# Fitting a nanobody to a phosphopantetheine-binding protein

How can a binder cover nonpolar side chains without stranding nearby charges away from water? That is the problem posed by a largely helical site on the phosphopantetheine-binding protein of Sphingobacterium sp. ML3W, where leucines and isoleucines lie among lysines and acidic residues.

Target sequence: MPDPDEGLLGTGTEYVGARNAVESLLVLIWEEVLGRSGIGIHDNFFDLGGNSLKAMELSLLVRKKIDAKIDLRKLFLHADIESLAAEIDHALWFGKADNVKTDDENKTYISV

Starting nanobody (VHH) sequence: EVQLVESGGGLVQAGGSLRLSCVASGIDLMSDFLAWYRQPPGNERDWVATIYDGKTNYADSVKGRFTVSRDNAKNTLYLQMNSLEPEDTATYYCWDLYHQIWGQGTLVTVSS

Structure prediction before any mutation:
Amino acid sequence: MPDPDEGLLGTGTEYVGARNAVESLLVLIWEEVLGRSGIGIHDNFFDLGGNSLKAMELSLLVRKKIDAKIDLRKLFLHADIESLAAEIDHALWFGKADNVKTDDENKTYISV
Amino acid sequence: EVQLVESGGGLVQAGGSLRLSCVASGIDLMSDFLAWYRQPPGNERDWVATIYDGKTNYADSVKGRFTVSRDNAKNTLYLQMNSLEPEDTATYYCWDLYHQIWGQGTLVTVSS
């Protein structure tokens, strides 16, 4: 049995499926990167076997497929699909790249 | 000009089937991220299905009944809807995430 029902009565994250196209895309990308199925929008990337190399692969796929720049630090900060999808929706609404540039580029932020 | 045009909607009895088409112009569907949404009368648009690089994902309410597919030679996205229920009554839209464009919609009415 590949997916015991522990989230309702035991430990672990309750499964919640994708609710919109961005969440659905992220589910599909994560399944590709992590080599598994049944990923819910509340699951943590690193709990599912993610690491920094796979996170970079994920970030590149998001940029290639959606044409959205996602700060890799924000990706690690938002390690679940629900949070990452919200960041991507916000980034697409305000533009395709970080909307703030300074003389010090390590201060680049995604505006909300 | 980038454009999505849906067709194939109509009136069908419960238990019936319909196949919707979404023809893209001005974009190449090989860019891979398209989705179906639907807007029931008096309600907001709900996500239905996504296709990314030949992979598909579905809202729980349509899983097992609806199938999304793509024909790159015809630059067309399809939604095969089987075992239709009155709750599937809606205007169906295709959506291109990358270009953030919607089609005009095609009305599906499922009578009991």
């Amino acid at each position: 049995m590949p997916d015991p029902d522990e989230g309702l009565l035991g430990t672990g994250t309750e499964y919640v499926g994708a609710r919109n196209a961005v969440e659905s895309l992220l589910v599909l990308i994560w399944e590709e990167v992590l080599g598994r199925s049944g990923i819910g929008i509340h699951d943590n990337f690193f709990d599912l076997g993610g690491n920094s190399l796979k996170a970079m692969e994920l970030s590149l796929l998001v940029r290639k497929k959606i044409d959205a720049k996602i700060d890799l630090r924000k990706l690690f900060l938002h390690a679940d699909i629900e949070s990452l999808a919200a960041e991507i929706d916000h980034a697409l609404w305000f533009g395709k790249a970080d909307n703030v540039k300074t003389d010090d580029e390590n201060k680049t932020y995604i505006s909300v | 000009e980038v454009q999505l045009v849906e067709s194939g909607g109509g009136l069908v009895q419960a238990g019936g089937s319909l196949r919707l088409s979404c023809v893209a112009s001005g974009i190449d569907l090989m860019s891979d991220f398209l989705a179906w949404y639907r807007q029931p009368p008096g309600n907001e648009r709900d996500w239905v299905a996504t296709i990314y690089d030949g992979k598909t994902n579905y809202a729980d309410s349509v899983k097992g009944r609806f199938t999304v597919s793509r024909d790159n030679a015809k630059n067309t996205l399809y939604l095969q809807m089987n075992s239709l229920e009155p709750e599937d009554t809606a205007t169906y839209y295709c959506w291109d995430l990358y270009h953030q464009i919607w089609g005009q919609g095609t009305l599906v009415t499922v009578s009991s």

Every structure and binding outcome here comes from computation, not experiment. Numbering is sequential along each chain rather than by an antibody scheme. Replacements are always in the binder, and each mutant is made from, and compared with, the best design so far, called the parent.

## Mutant 1

Is Phe33→Tyr with Tyr98→Phe an upgrade?

Prediction: No, a downgrade. In the parent, Phe33 in CDR1 rests on target Ala21 and Leu25, and Tyr98 in CDR3 on target Ile66 and Asp67. The mutant cannot be placed reliably. A hydroxyl may be unwelcome on the nonpolar patch facing position 33, but neither replacement is tested alone.

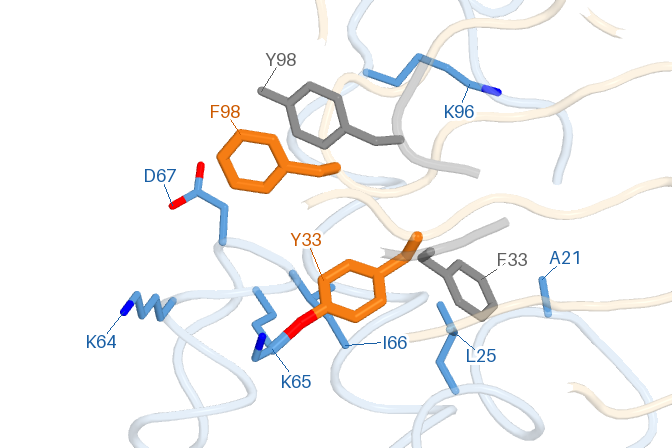
Phe33→Tyr and Tyr98→Phe, with old side chains gray, new ones orange, and target residues, including Ala21, Leu25, Ile66 and Asp67, blue. Each close-up shows one of several predicted models, with close polar atoms joined by dashes; the text goes by what most predictions agree on, which may be fewer bonds.

## Mutant 2

Would you expect Tyr52→Trp with Tyr98→Pro to destabilise the complex?

Prediction: No, stability likely stays about the same. In CDR2, Trp52 still covers target Leu25, Leu28, Ile29 and Lys65 but loses tyrosine's hydrogen bond to target Glu32. Pro98 makes no lasting contact with the target, so neither tyrosine appears essential.

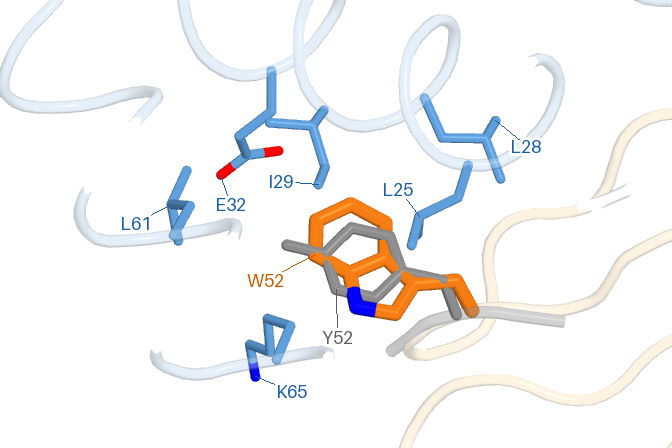
Tyr52→Trp beside target Leu25, Leu28, Ile29, Glu32 and Lys65.

## Mutant 3

How does a binder with Tyr52→Thr and Leu97→Asp compare with the parent?

Prediction: It probably matches the parent. Thr52 covers only target Leu25 and hydrogen-bonds to target Lys65, while Asp97 in CDR3 keeps target Ile66 but loses Val22. New contacts, such as binder Phe33 against target Ile66, may offset the losses.

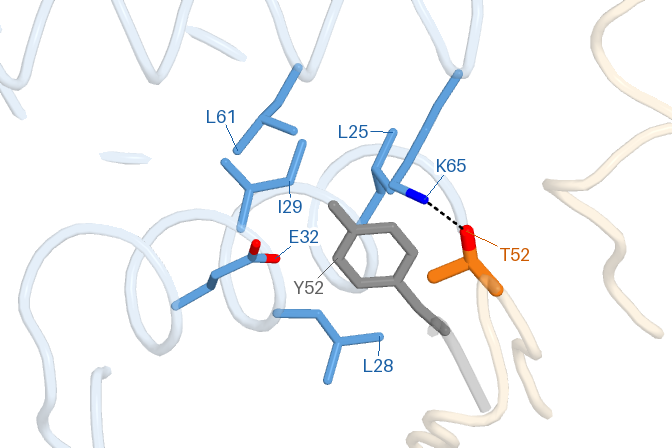
Tyr52→Thr with target Leu25, Leu28, Ile29 and Lys65.

## Mutant 4

Do Phe33→Tyr and Thr50→Met make this a weaker binder?

Prediction: Yes, a far weaker one, with no dependable modelled arrangement. The parent's Thr50 in CDR2 sits against target Ser24 and hydrogen-bonds to it. Methionine is longer and lacks the hydroxyl, which may compound any cost of placing Tyr33 by target Ala21 and Leu25.

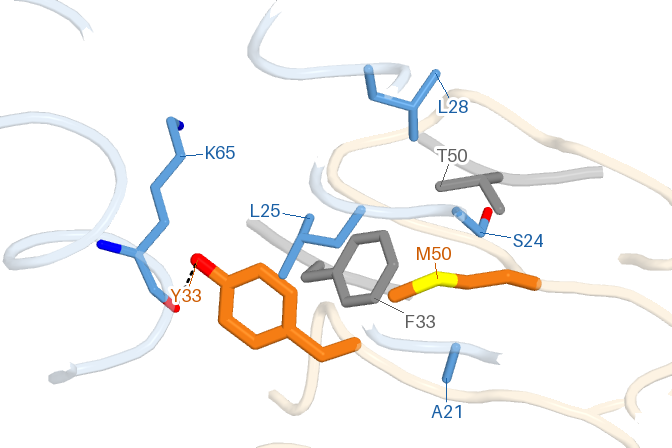
Phe33→Tyr and Thr50→Met near target Ala21, Ser24 and Leu25.

## Mutant 5

Is Asp32→Val an upgrade?

Prediction: No, more of a sidegrade. Neither side chain at this CDR1 position holds a target contact. Neighbouring Phe33 trades target Ala21 for Lys65 and Ile66, with no apparent net benefit.

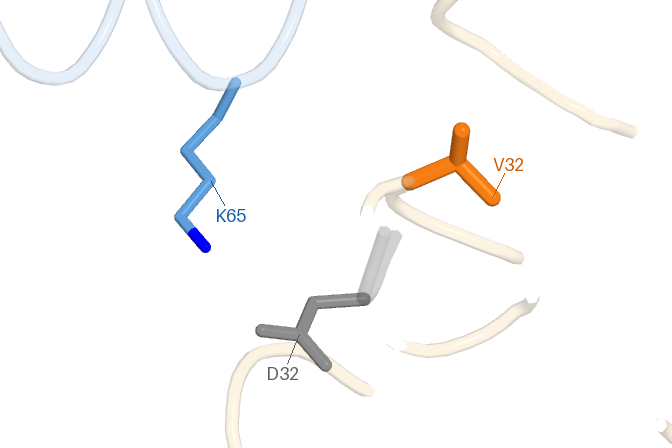
Asp32→Val with target Lys65.

## Mutant 6

Would you expect Lys55→Thr with Trp95→Ile to destabilise the complex?

Prediction: Yes, it is likely much less stable, and no clear binding geometry emerges. In the parent, Lys55 in CDR2 lies against target Leu28, and Trp95 in CDR3 against target Ala21. The smaller side chains may fail to reach, though either replacement could be responsible.

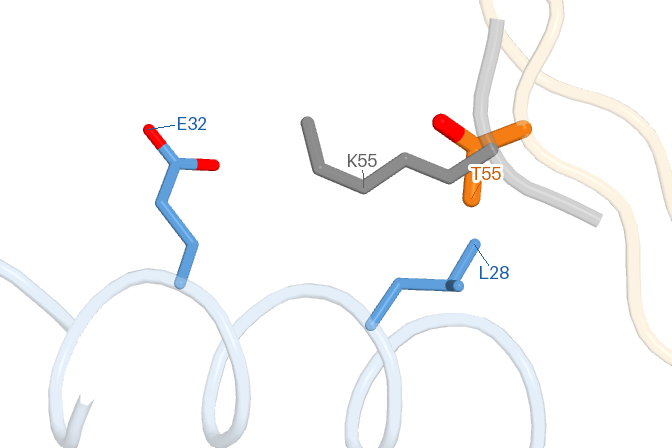
Lys55→Thr near target Leu28 and Glu32.

## Mutant 7

How do Thr50→Asn and Tyr52→His affect the binder?

Prediction: It probably falls far below the parent, and its placement becomes uncertain. Both the hydrogen bond to target Ser24 and the cover over target Leu25, Leu28 and Ile29 are at stake. Since position 52 tolerates tryptophan and threonine, suspicion falls more on Asn50.

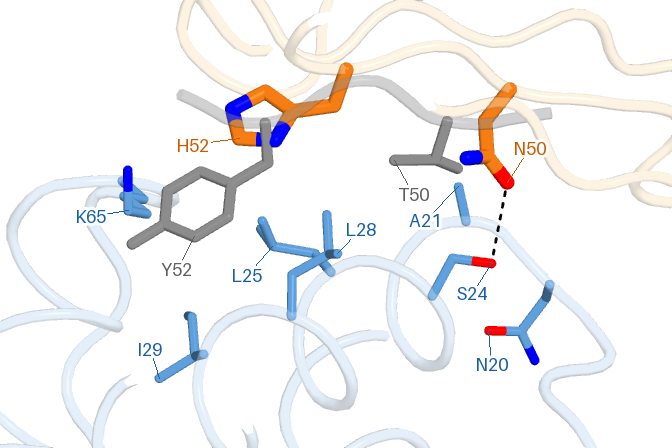
Thr50→Asn and Tyr52→His with target Ser24, Leu25, Leu28 and Ile29.

## Mutant 8

Does Tyr98→Val weaken binding?

Prediction: Not weaker, just about equivalent. Valine keeps the contact with target Ile66 and gives up Asp67, suggesting that an aromatic ring adds little here.

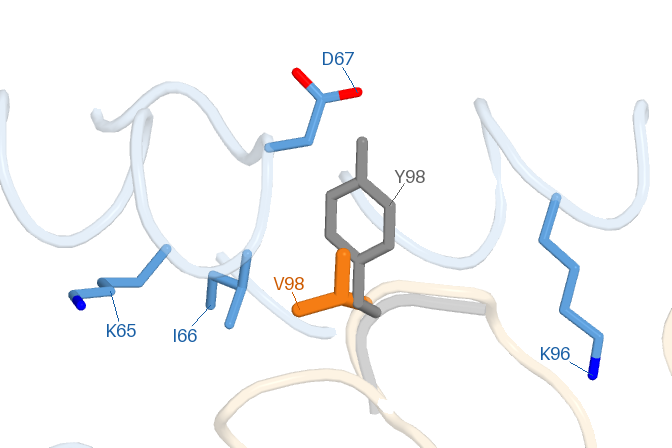
Tyr98→Val beside target Ile66 and Asp67.

## Mutant 9

Is Ser31→Ala with Thr50→Asn an upgrade?

Prediction: No, a large downgrade, without a reliable bound structure. The parent's Ser31 in CDR1 only grazes target Lys65, whereas its Thr50 bonds to target Ser24. This second setback with Asn50 suggests that polarity cannot substitute for threonine's shape.

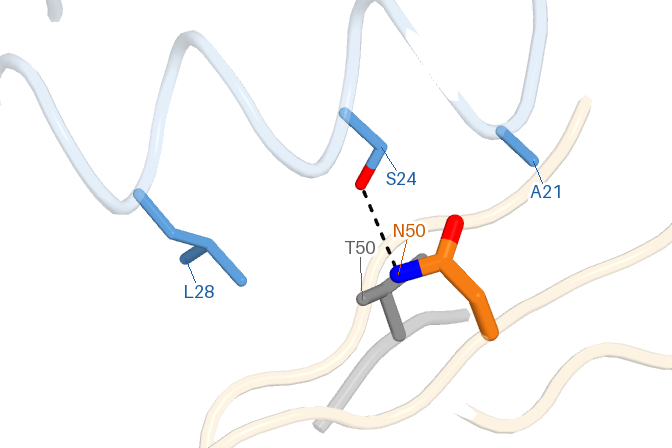
Thr50→Asn near target Ala21, Ser24 and Leu28.

## Mutant 10

Would you expect Leu97→Tyr with Tyr98→Arg to destabilise the complex?

Prediction: No, the complex is likely stabilised, and this mutant becomes the parent. Where Leu97 touches target Val22 and Ile66, Tyr97 spans target Ile66 and Leu92 and hydrogen-bonds to the Ile66 backbone. Arg98 merely brushes target Lys64, Lys65 and Asp67. Tyrosine's pairing of ring and hydroxyl plausibly helps, although the two replacements are not separated.

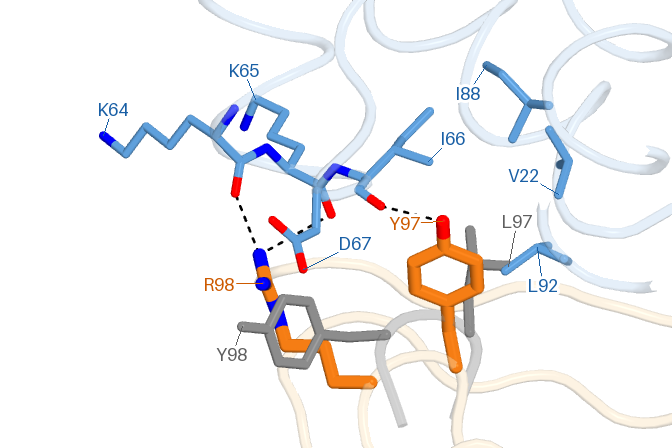
Leu97→Tyr and Tyr98→Arg with target Val22, Ile66, Asp67 and Leu92.

## Mutant 11

How does Phe33→Pro compare with the parent?

Prediction: It probably outperforms the parent, and is carried forward. Proline keeps target Leu25 and exchanges Ala21 for Lys65. The binder shifts, so its Tyr52 gains target Leu28, Ile29 and a hydrogen bond to Glu32, while its Tyr37, Lys55 and Asn57 each lose a polar contact. A compact nonpolar ring may let the surfaces settle together better.

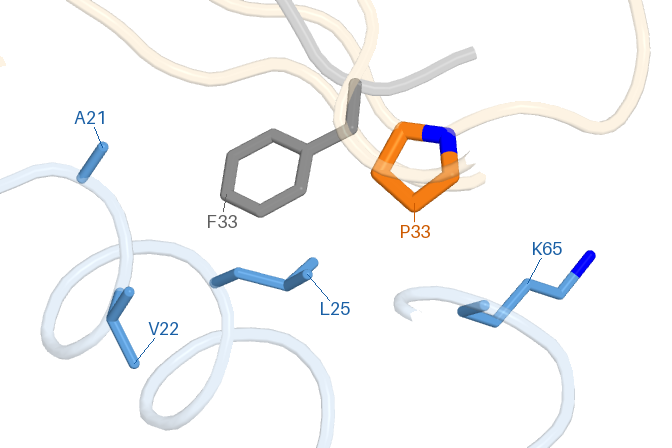
Phe33→Pro beside target Ala21, Leu25 and Lys65.

## Mutant 12

Might Pro33→Ile with Lys55→Arg make this a weaker binder?

Prediction: Yes, a weaker binder. Ile33 touches target Leu25 and Ile66, and Arg55 keeps target Leu28 while adding salt bridges to Glu31 and Glu32. However, the binder moves, and its Tyr52 loses target Ile29 and Glu32. The added charge pairs apparently do not repay the rearrangement.

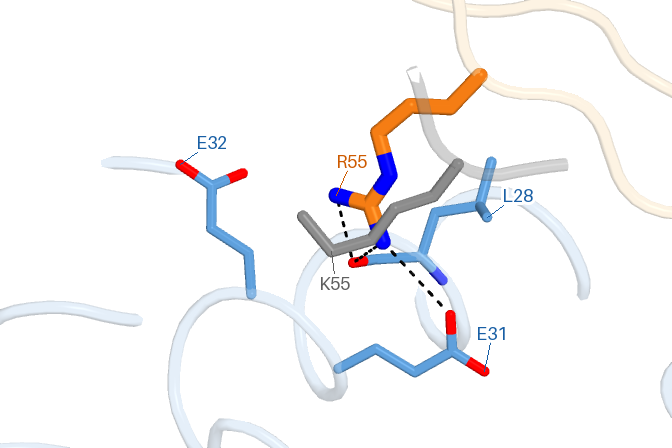
Lys55→Arg with target Leu28, Glu31 and Glu32.

## Mutant 13

Is Pro33→Asp with Arg98→Lys an upgrade?

Prediction: No, a steep downgrade. Asp33 forms a salt bridge with target Lys65 but abandons Leu25, and position 98 goes from leaning on that lysine to a backbone hydrogen bond with it. Removing water from a carboxylate near a nonpolar patch may cost more than the new bonds return.

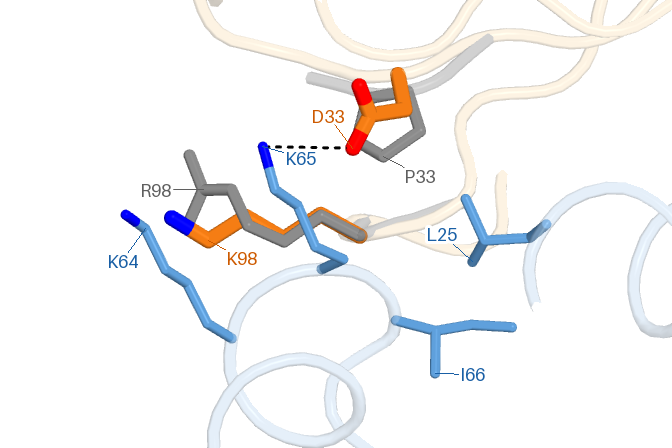
Pro33→Asp and Arg98→Lys near target Leu25 and Lys65, with the parent overlaid on the mutant's pose.

## Mutant 14

Would you expect Ser31→Pro with Thr50→Tyr to destabilise the complex?

Prediction: Yes, likely severely, leaving no trustworthy placement. In this parent, the Ser31 backbone bonds to target Lys65, while Thr50 bonds to target Ser24 and touches Leu25. Proline could distort CDR1, and tyrosine may be too bulky for position 50.

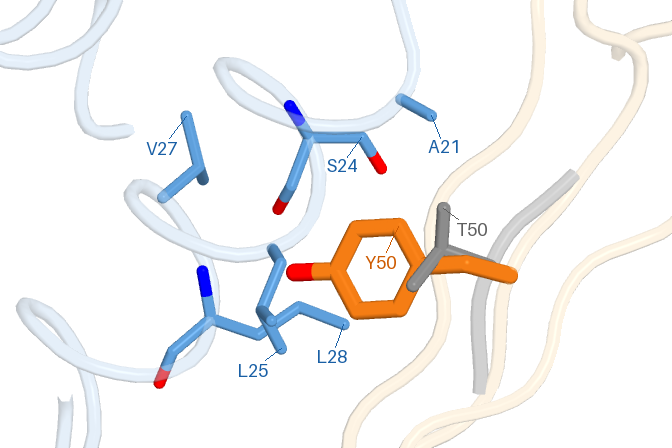
Thr50→Tyr near target Ser24 and Leu25, with the mutant overlaid on the parent's pose.

## Mutant 15

How does the binder fare with Pro33→Asn and Tyr97→Phe?

Prediction: It probably underperforms the parent by a wide margin. Asn33 keeps target Leu25 but loses Lys65. Phe97 retains target Ala21 and Leu25 and adds Val22, yet cannot make the hydrogen bond that Tyr97 now offers the target's Ala21 backbone. The missing hydroxyl, an amide against leucine, or both may be responsible.

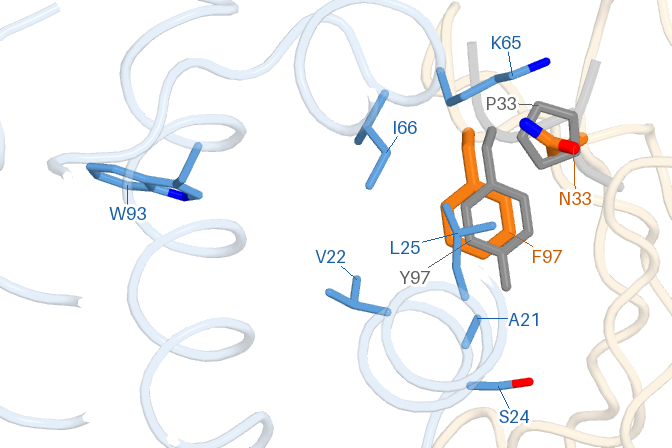
Pro33→Asn and Tyr97→Phe with target Ala21, Val22, Leu25 and Lys65.

## Mutant 16

Do Leu29→Ile and Tyr52→Leu make this a weaker binder?

Prediction: Not weaker; stronger, in fact, so both replacements are kept. Binder position 29 in CDR1 has no steady contact before or after. Leu52 gives up target Glu32 but still covers Leu25, Leu28, Ile29 and Lys65. Binder Asp53 escapes the like charge of target Glu32 and pairs with target Lys65. Nonpolar packing and better charge placement may explain the gain, though neither replacement is isolated.

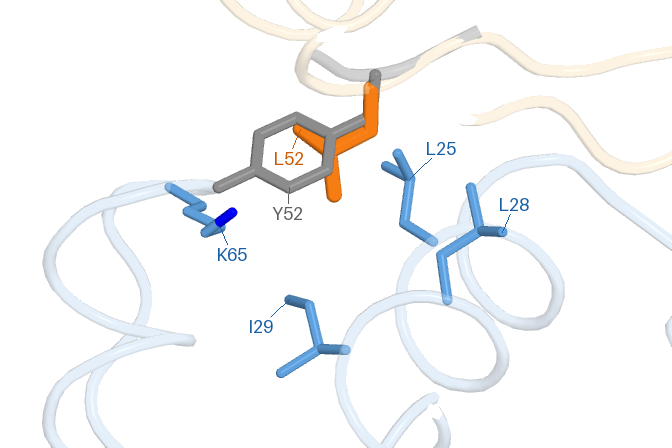
Tyr52→Leu near target Leu25, Leu28, Ile29 and Lys65, with the parent overlaid on the mutant's pose.

## Mutant 17

Is Thr56→Ala an upgrade?

Prediction: No, a sidegrade, and the parent stays. Either residue at this CDR2 position only skims target Leu28, so there seems little to gain or lose.

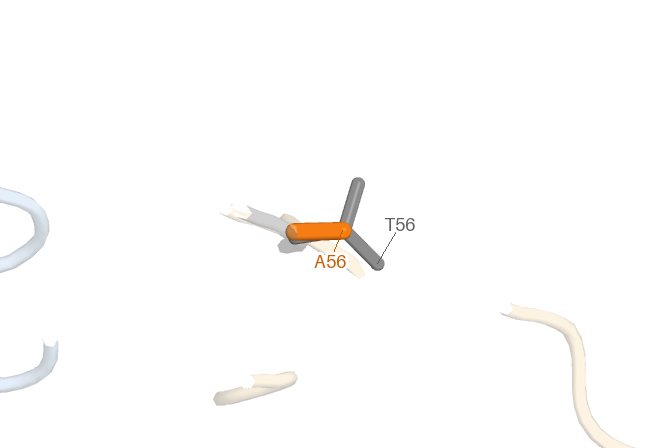
Thr56→Ala, with no target residue near enough to draw.

## Mutant 18

Would you expect Thr50→Asp with Asp53→Tyr to destabilise the complex?

Prediction: Yes, it is likely greatly destabilised, and its geometry is unresolved. Asp50 brings a charge to where threonine fits against target Ser24 and Leu25, while Tyr53 in CDR2 cannot keep the salt bridge to target Lys65. Either could be costly.

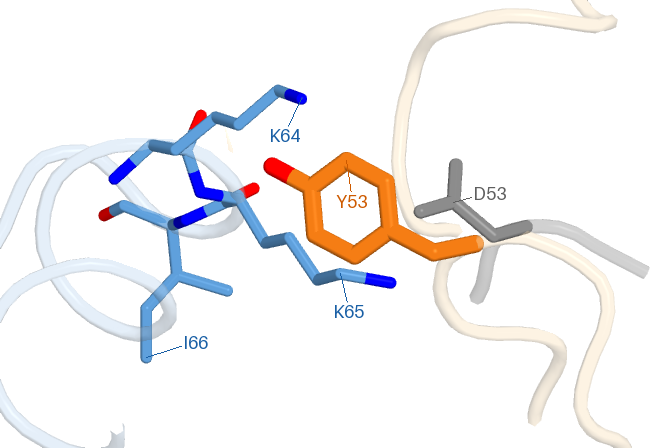
Asp53→Tyr near target Lys64, Lys65 and Ile66, with the mutant overlaid on the parent's pose.

## What this target wants

The best design is mutant 16, which carries Leu29→Ile, Phe33→Pro, Tyr52→Leu, Leu97→Tyr and Tyr98→Arg. It is predicted to be far better than the start, with a confidently modelled interface.

Final sequence: EVQLVESGGGLVQAGGSLRLSCVASGIDIMSDPLAWYRQPPGNERDWVATILDGKTNYADSVKGRFTVSRDNAKNTLYLQMNSLEPEDTATYYCWDYRHQIWGQGTLVTVSS

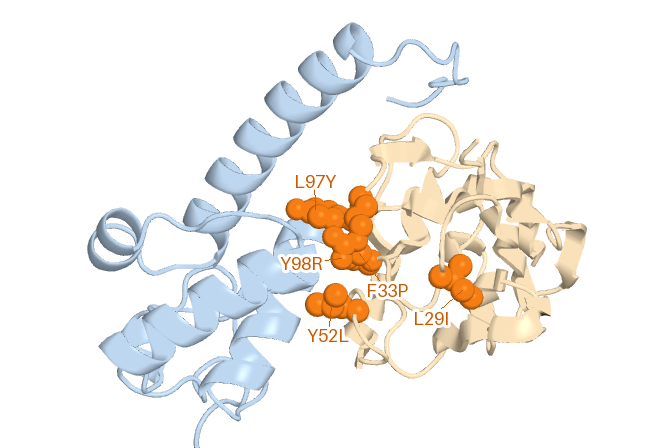
The whole final complex, with the target pale blue, the binder pale orange and side chains that differ from the start as orange spheres.

The predictions favor nonpolar cover over target Leu25, Leu28 and Ile29, supplied by compact Pro33 and by Leu52, the more tolerant of these two binder positions. They also favor threonine at binder position 50, where a small side chain joins binder Asn57 in hydrogen-bonding to target Ser24. The binder's aromatic Tyr37, Trp47 and Trp95 meet target Ala21, although the first two, both in the framework, are never varied.

In CDR3, the favored Tyr97 lays its ring against target Leu25, Ile66 and Leu92 and bonds to the target backbone. Complementary charges complete the modelled interface: binder Asp53, Lys55 and Arg98 pair with target Lys65, Glu32 and Asp67, respectively.

The predictions disfavor polar or charged residues at binder position 33, larger or charged substitutes for Thr50, and shrinking Lys55 and Trp95 together, though each warning rests on paired replacements. They give no support to adding salt bridges at the expense of the nonpolar fit.